# Fitting a minibinder to a charged and aromatic surface

A site that mixes charged and aromatic side chains poses a double problem. A binder must cover the nonpolar rings while leaving nearby charges either paired or wet. This site, on holo-[acyl-carrier-protein] synthase from Chloroflexota, has helices rich in arginine and phenylalanine beside a strand and a glycine-containing loop. All structures and binding effects here are computed, not measured, and may be mistaken.

Target sequence: MLAVGVDIIEVERLTRGLARFGDRFCDRFFTPREQEQCARRPASLAGRFAVKEAVGKALGTGIGDIGWKEIEIVNDERGRPVLTLHGAAAELAGARGLNEWAISLAHTATHAVGMAVATQSSPNHAAGAEDNNG

Starting minibinder, 81 residues: SNEEEVAKLTQEEYNERVIDLSDKIEEAIKKKHNLRGLARDVFLNSMDEIDKIVAETGRKATDQQILEAYERVFPAVRAQQ

Backbone model:
């Protein structure tokens, strides 16, 4: 079984929220680690925002039964975005058997897009970091 | 009145009042509906609705208008999910 989600957002929505509310805007949606890596750059934050929505769609619920900070996207040492699920998001993914994930994101000056794909892990593989287990 | 109170605020004080009240409203919505978070468009679209009110009236939004924005936006966003 293959689960997929995609989302697109205008970067300007992040730019306006950052300009008006600063840290208060970011603290609503992003973990401290995400904020550290993105450094208030609107396009970078918009990309994570779009991936978080895409993950929610792939799980079949959207944000609501799961929270924003339960979906964490942080770059590894090679600059690749790595998805980590926490809390209810991790529990829901586990309950659905969605233990292997791939994410991607891109942006222009005006729009960011995020995509998430998940599948059931094979019996001989565990979910883990994308590069560590080949 | 609340209209008179908000009219006296600087822009920065007003922005702080808006997001403080938004935090309280969103926590109440999450508690009422047993939710761990709200879709991004609940906050973003509510801010757009509030800005539309300000543009139409020429005045900073009252607490009641902020609440009413959420009351319109939250069900509409949920219906789209």

The binder's second helix lies against target Phe21, Arg24 and Arg28. The following loop meets the target around Gly64 and Trp68, and the third helix faces target Arg13, Phe25 and Phe49. Each candidate is made from, and compared with, the best design so far.

## Ser22Asp

This candidate scores below the start. Binder Ser22, in the second helix, only grazes target Arg28, whereas aspartate forms a salt bridge with it. The bridge may not repay the cost of another negative charge beside binder Asp23 and Glu26.

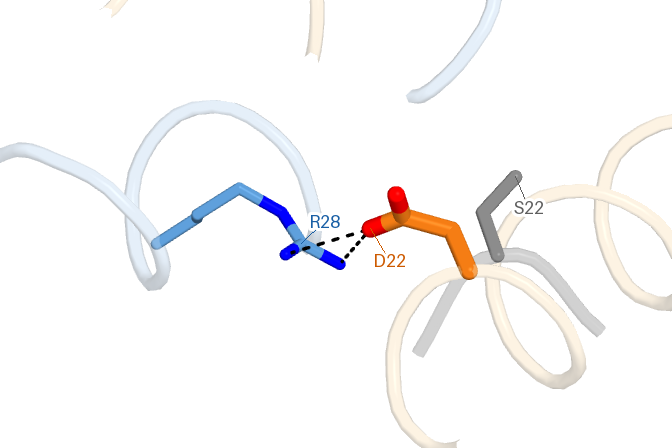
Ser22Asp beside target Arg28, with the old side chain gray, the new one orange and the target blue. The close-ups each come from a single predicted structure, whose polar contacts are dashed; a bond that most other predictions lack is treated as absent in the text.

## Ile19Pro

Computed binding goes down sharply with Ile19Pro. The isoleucine rests against target Phe21 and Arg24, and the proline variant cannot be placed reliably. Proline lacks a backbone amide hydrogen, so it probably disturbs the second helix as well as the packing.

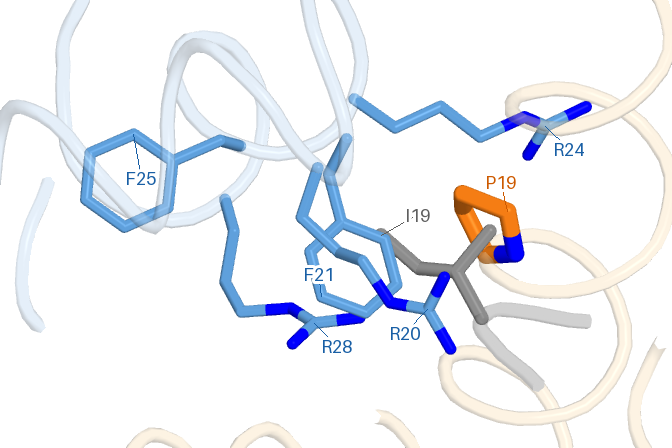
Ile19Pro near target Phe21, Arg24 and Phe25.

## Glu26Asp + Arg36Gly + Arg40Asn + Asp48Leu

These substitutions rank far lower and yield no dependable bound structure. In order, the original residues form salt bridges with target Arg28, Glu70, Asp7 and Arg13. Disturbing such widely spread contacts may explain the drop, but no single substitution can be blamed.

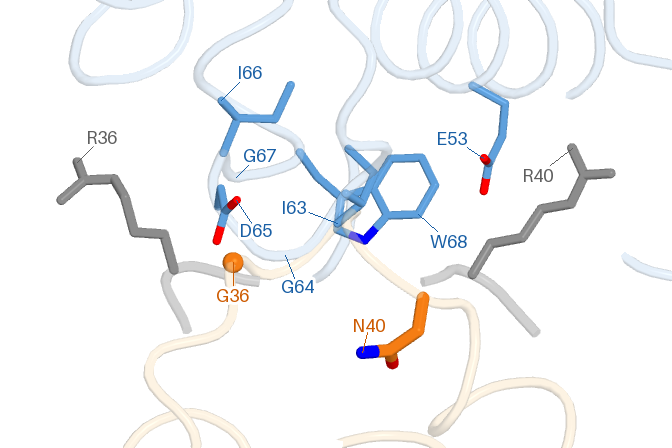
Arg40Asn and Arg36Gly, laid onto the earlier pose, near target Glu53, Gly64 and Trp68.

## Glu26Asp + Asn45Ala + Asp48Thr + Tyr70Thr

By the model, this candidate is much less likely to bind, and its placement is uncertain. It shortens the acid paired with target Arg28, replaces a tyrosine that brushes that arginine, and removes the amide and carboxylate that engage target Arg13. Weaker polar pairing is a plausible cause.

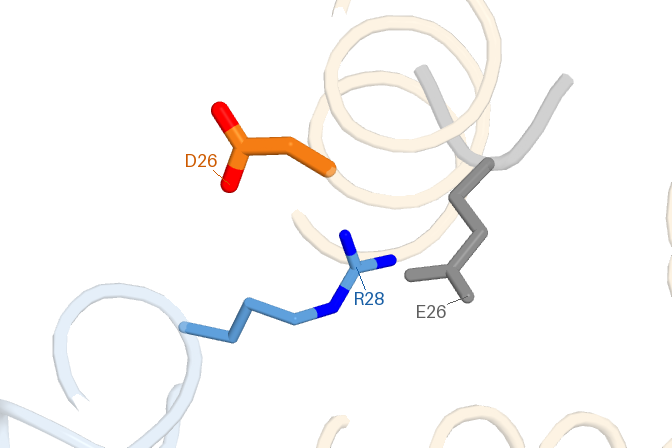
Glu26Asp, laid onto the earlier pose, beside target Arg28.

## Asn15Val + Asp23Trp + Gly37Phe + Asn45Glu

This combination scores far below the start. Binder Val15 still meets target Phe21, Trp23 trades salt bridges for packing against target Arg28, and Glu45 pairs with target Arg13. In the loop, Phe37 presses against target Ile66 and Trp68, while binder Arg40 loses its hydrogen bond to the backbone of target Ile8. Replacing a flexible glycine may strain the loop, though that effect is not isolated.

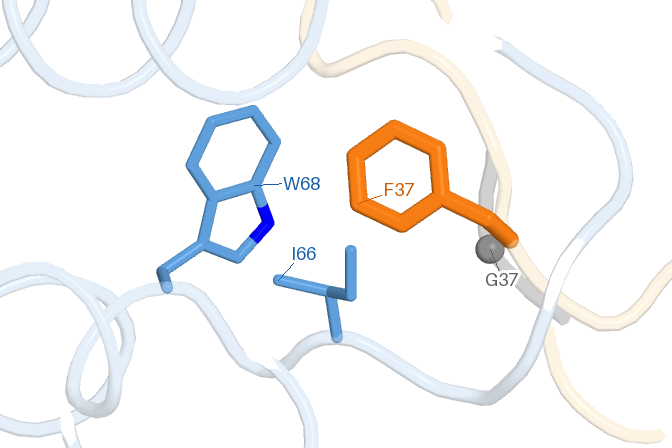
Gly37Phe near target Ile66 and Trp68, with the old binder laid onto the new pose.

## Glu16Gln + Asp23Trp + Leu44Phe + Asp48Glu

Computed binding goes up, and all four substitutions are carried forward. Binder positions 16, 23 and 48 give up their salt bridges to target arginines. Trp23 lies against target Arg28, Phe44 takes over leucine's contacts with target Arg13 and Phe25, and binder Gly37 gains a backbone hydrogen bond to target Gly64. Aromatic faces suit both arginine and phenylalanine, which may outweigh the lost bridges, but the credit belongs to the set.

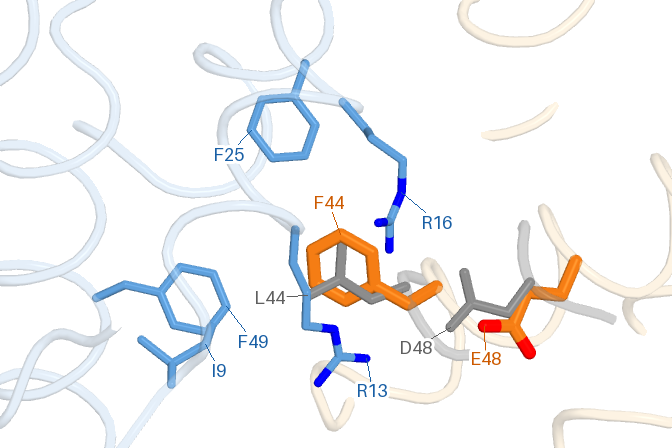
Leu44Phe and Asp48Glu near target Arg13, Arg16 and Phe25.

## Gln16Glu + Arg36Lys + Arg40Pro + Phe44Tyr

This candidate ranks far lower than the best design so far. Binder Glu16 pairs with target Arg24, and Tyr44 bonds to the backbone of target Arg13. However, Lys36 loses target Glu70, and Pro40 loses the polar links to target Asp7, Ile8 and Glu53. The loop substitution or proline's rigid backbone could each contribute.

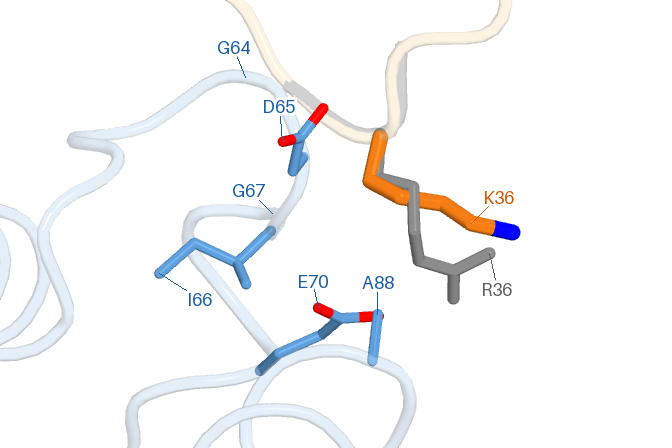
Arg36Lys near target Gly64, Ile66 and Glu70.

## Gln16Glu

Alone, Gln16Glu leaves the ranking about level, so glutamine stays. The salt bridge to target Arg24 returns, while binder Gly37 loses its bond to target Gly64 and binder Phe43 parts from target Phe29. This bridge apparently brings little net benefit.

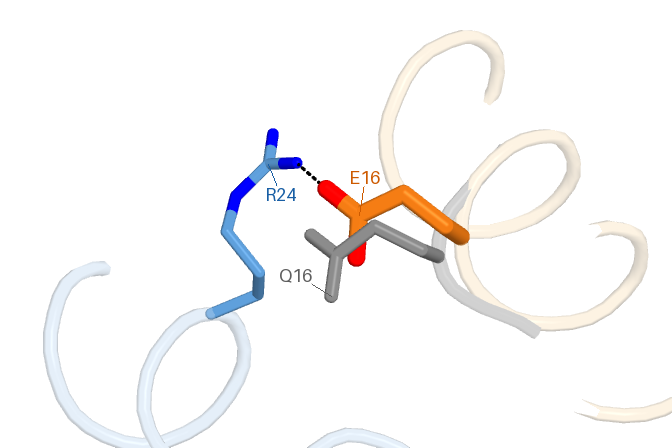
Gln16Glu beside target Arg24.

## Glu26Phe + Leu35Phe + Phe43Tyr + Phe44Leu

Together these send computed binding steeply down. Binder Leu44 still reaches target Arg13 and Phe25, but the other new residues find no lasting partner. Position 26 releases target Arg28, position 35 leaves target Gly64, and position 43 withdraws from target Phe21, Phe25, Arg28 and Phe29. Binder Arg36 also loses contacts, suggesting a widely loosened fit.

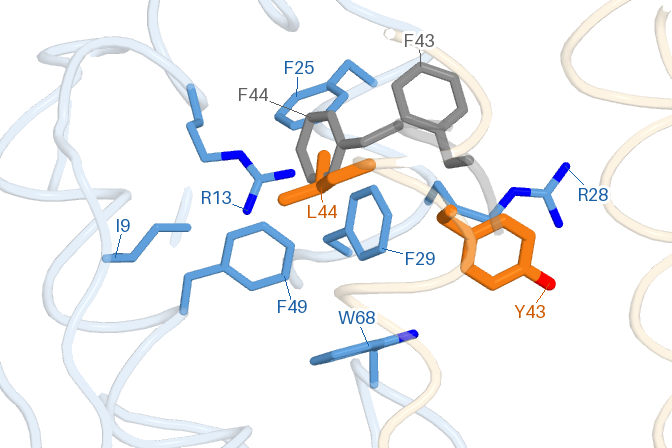
Phe44Leu and Phe43Tyr near target Arg13, Phe25 and Phe29.

## Asn15Met + Gln16Asp + Trp23Asp + Arg40Leu

The model makes this candidate less likely to bind. Binder Met15 touches target Arg20 and Phe21, Asp16 has no steady partner, and Asp23 regains bridges to target Arg24 and Arg28. Leu40 exchanges arginine's polar network for packing with target Arg13, Phe29 and Phe49. Losing the tryptophan may matter, but the effects cannot be separated.

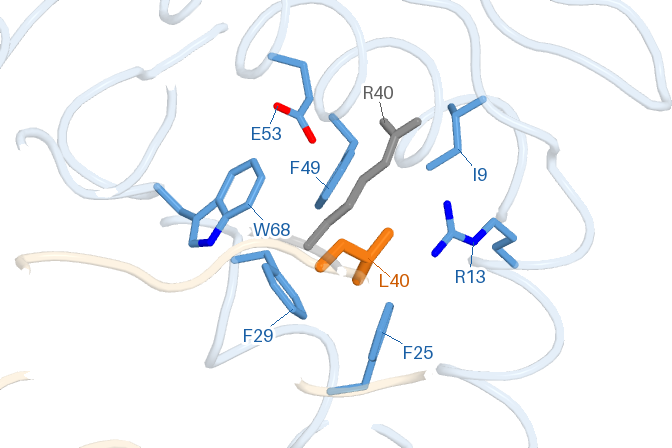
Arg40Leu among target Arg13, Phe29, Phe49 and Glu53.

## Ile19Met + Glu26Lys + Ala39Tyr + Arg40Tyr

This set scores far below the best design so far. Binder Met19 extends to target Phe25, but Tyr39 makes no stable contact, and Tyr40 touches target Asp7 and Glu53 without pairing their charges. Lys26 forfeits the bridge to target Arg28 and may be repelled by it.

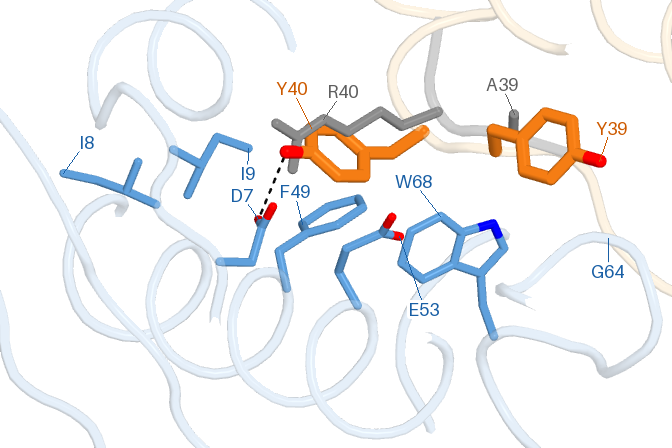
Arg40Tyr and Ala39Tyr near target Asp7, Glu53 and Trp68.

## Arg40Met

Arg40Met ranks lower. In the third helix, methionine preserves packing with target Ile9, Phe49, Glu53 and Trp68, but loses the bridges to target Asp7 and Glu53 and the bond to target Ile8. Binder Asn45 and Glu48 gain polar contacts with target Arg13, so the contacts leave the cause unsettled.

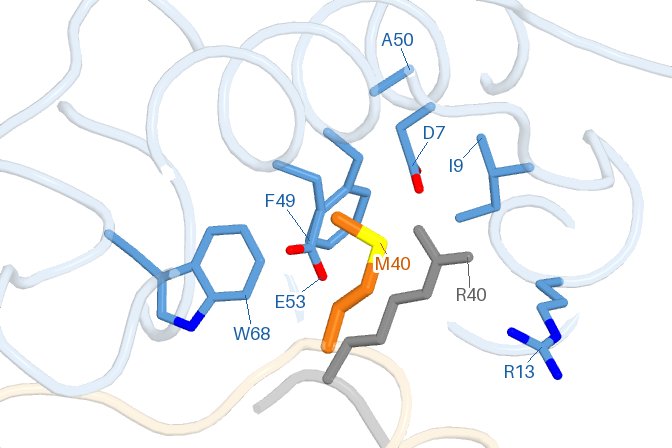
Arg40Met among target Asp7, Phe49, Glu53 and Trp68.

## Gln16Tyr + Ile19Glu + Leu35Ile + Phe44Asp

Computed binding goes down for this combination. Binder Tyr16 hydrogen-bonds to target Arg24, Glu19 pairs with target Arg24 and Arg28, and Ile35 stays against target Gly64. Asp44 bridges to target Arg13 but abandons target Phe25. The added charge pairs may be poor compensation for lost nonpolar burial.

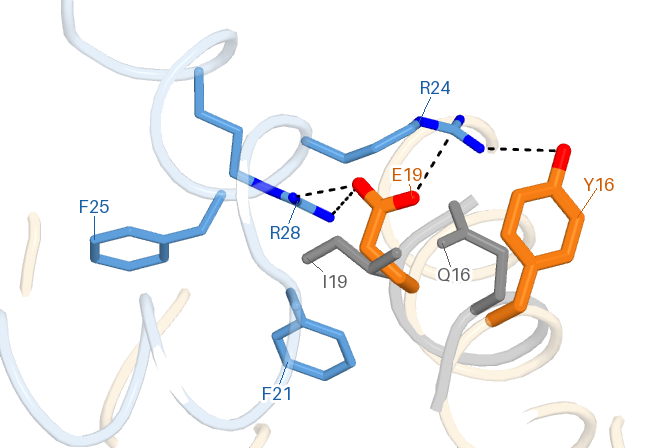
Ile19Glu and Gln16Tyr near target Phe21, Arg24 and Arg28.

## Arg40Gln

Arg40Gln scores about the same and is not adopted. Glutamine hydrogen-bonds to target Arg13 and Glu53 and remains against target Phe49 and Trp68. Removing a positive charge near target Arg13 may offset the lost salt bridges.

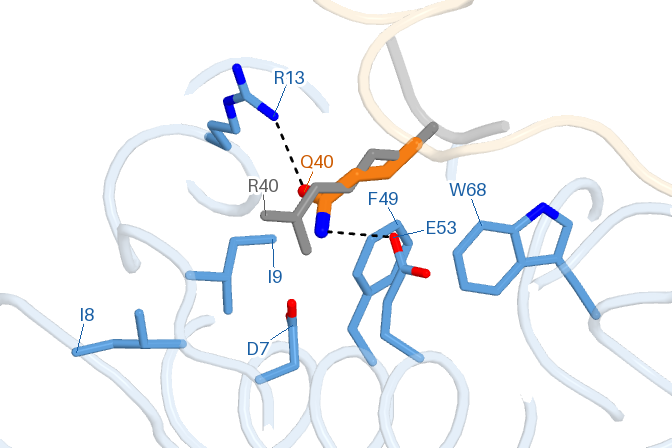
Arg40Gln among target Arg13, Phe49, Glu53 and Trp68.

## Leu35Ser

With Leu35Ser, the design is less likely to bind, by the model. Both residues touch target Gly64, but binder Gly37 loses its backbone bond to that glycine. The larger, nonpolar leucine may help hold the loop in shape.

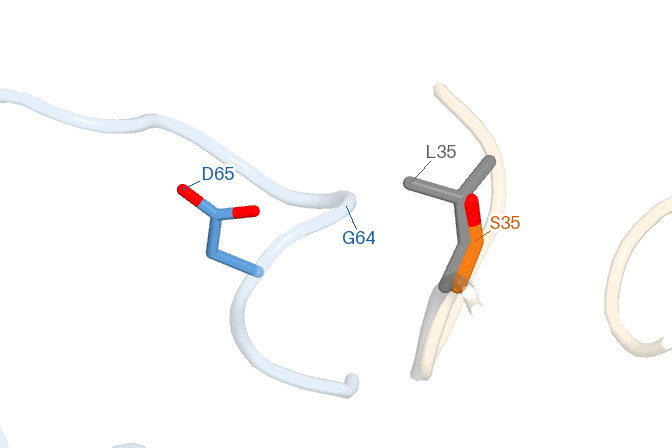
Leu35Ser beside target Gly64 and Asp65.

## Arg36Trp

Arg36Trp scores below the best design so far. Tryptophan gives up the bridge to target Glu70 and settles against target Gly56, Ile66 and Ile71. The binder shifts, and its loop loses backbone bonds to target Gly64 and Trp68, perhaps to make room for the bulky ring.

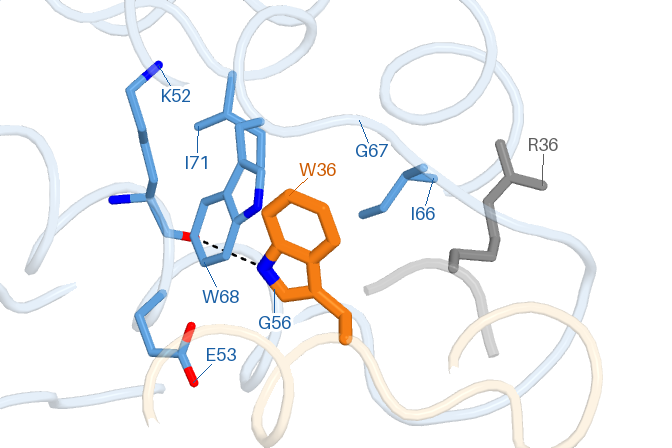
Arg36Trp near target Gly56, Ile66 and Ile71, with the old binder laid onto the new pose.

## Arg36Tyr

Tyrosine at binder position 36 ranks lower. It keeps the backbone bond to target Gly64 and the packing with target Asp65, Ile66 and Ala88. The bridge to target Glu70 and binder Gly37's backbone bond both disappear, as with tryptophan, suggesting that arginine's charge and reach help seat the loop.

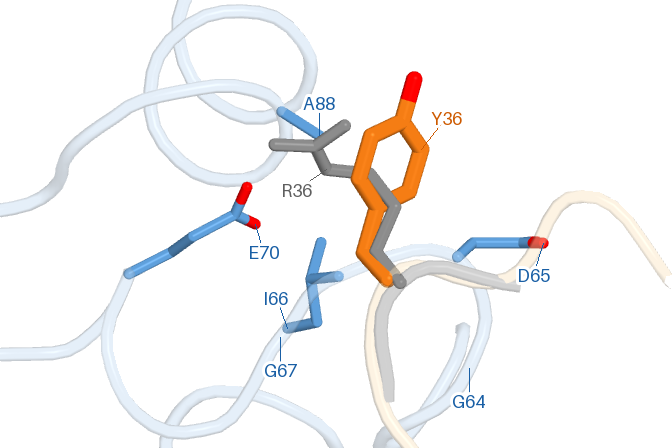
Arg36Tyr near target Gly64, Ile66, Glu70 and Ala88.

## Arg40Ile

Computed binding is essentially unchanged by Arg40Ile, and arginine stays. Isoleucine drops the polar network and nestles among target Phe29, Phe49 and Trp68, while binder Ile19 gains contact with target Phe25. Well-shaped nonpolar packing can apparently stand in for charge here.

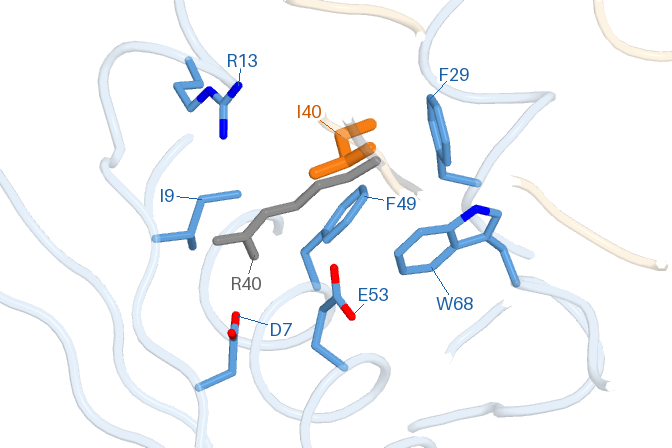
Arg40Ile among target Phe29, Phe49 and Trp68.

## Phe44Trp

Phe44Trp ranks higher and is kept. The larger ring retains target Arg13 and Phe25 and also reaches target Phe29 and Phe49, although binder Arg40 loses packing with target Ile9 and Glu53. Fuller coverage of the aromatic patch probably explains the gain.

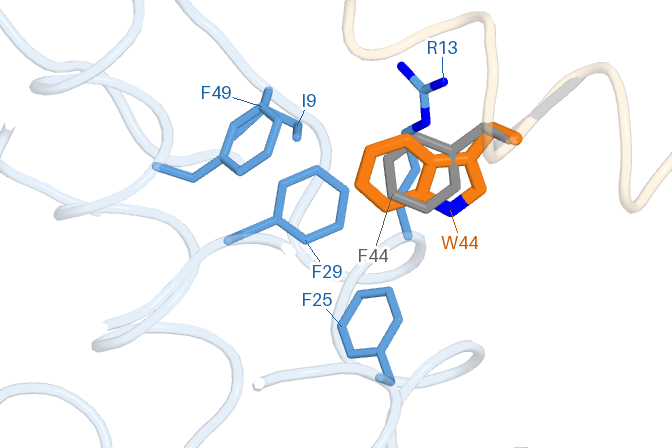
Phe44Trp among target Arg13, Phe25, Phe29 and Phe49.

## Glu16Gln + Asp23Trp + Leu44Trp + Asp48Glu

These substitutions define the best design overall, which scores far above the start and has a confidently predicted interface.

Final sequence: SNEEEVAKLTQEEYNQRVIDLSWKIEEAIKKKHNLRGLARDVFWNSMEEIDKIVAETGRKATDQQILEAYERVFPAVRAQQ

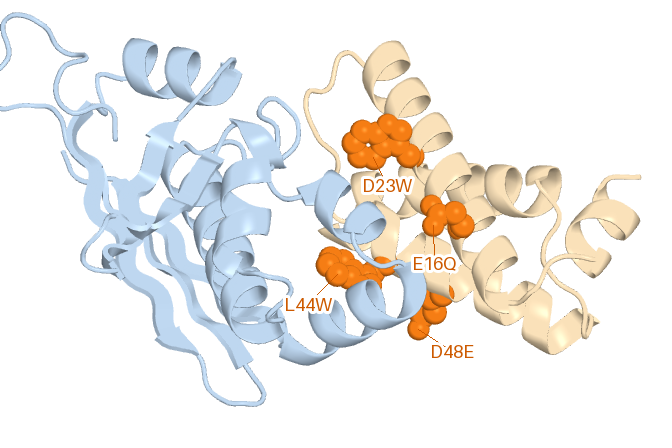
The final complex, with the target pale blue, the binder pale orange and side chains that differ from the start as orange spheres.

The predictions favor a nonpolar core over the target's phenylalanines. The clearest preference is for tryptophan at binder position 44, alongside binder Ile19 and Phe43. At target Arg28, the best design offers Glu26 for charge pairing and Trp23 for packing, though neither is tested alone. In the binder loop, the predictions favor Leu35 and an arginine at 36 that reaches target Glu70, with Gly37 and Leu38 supplying backbone hydrogen bonds. Binder position 40 accepts arginine, glutamine or isoleucine about equally, and methionine less well.

The predictions disfavor proline at binder position 19, aspartate at 22, serine at 35 and aromatic rings at 36. They also give little reason to answer every target arginine with an acid, since extra salt bridges do not reliably raise computed binding.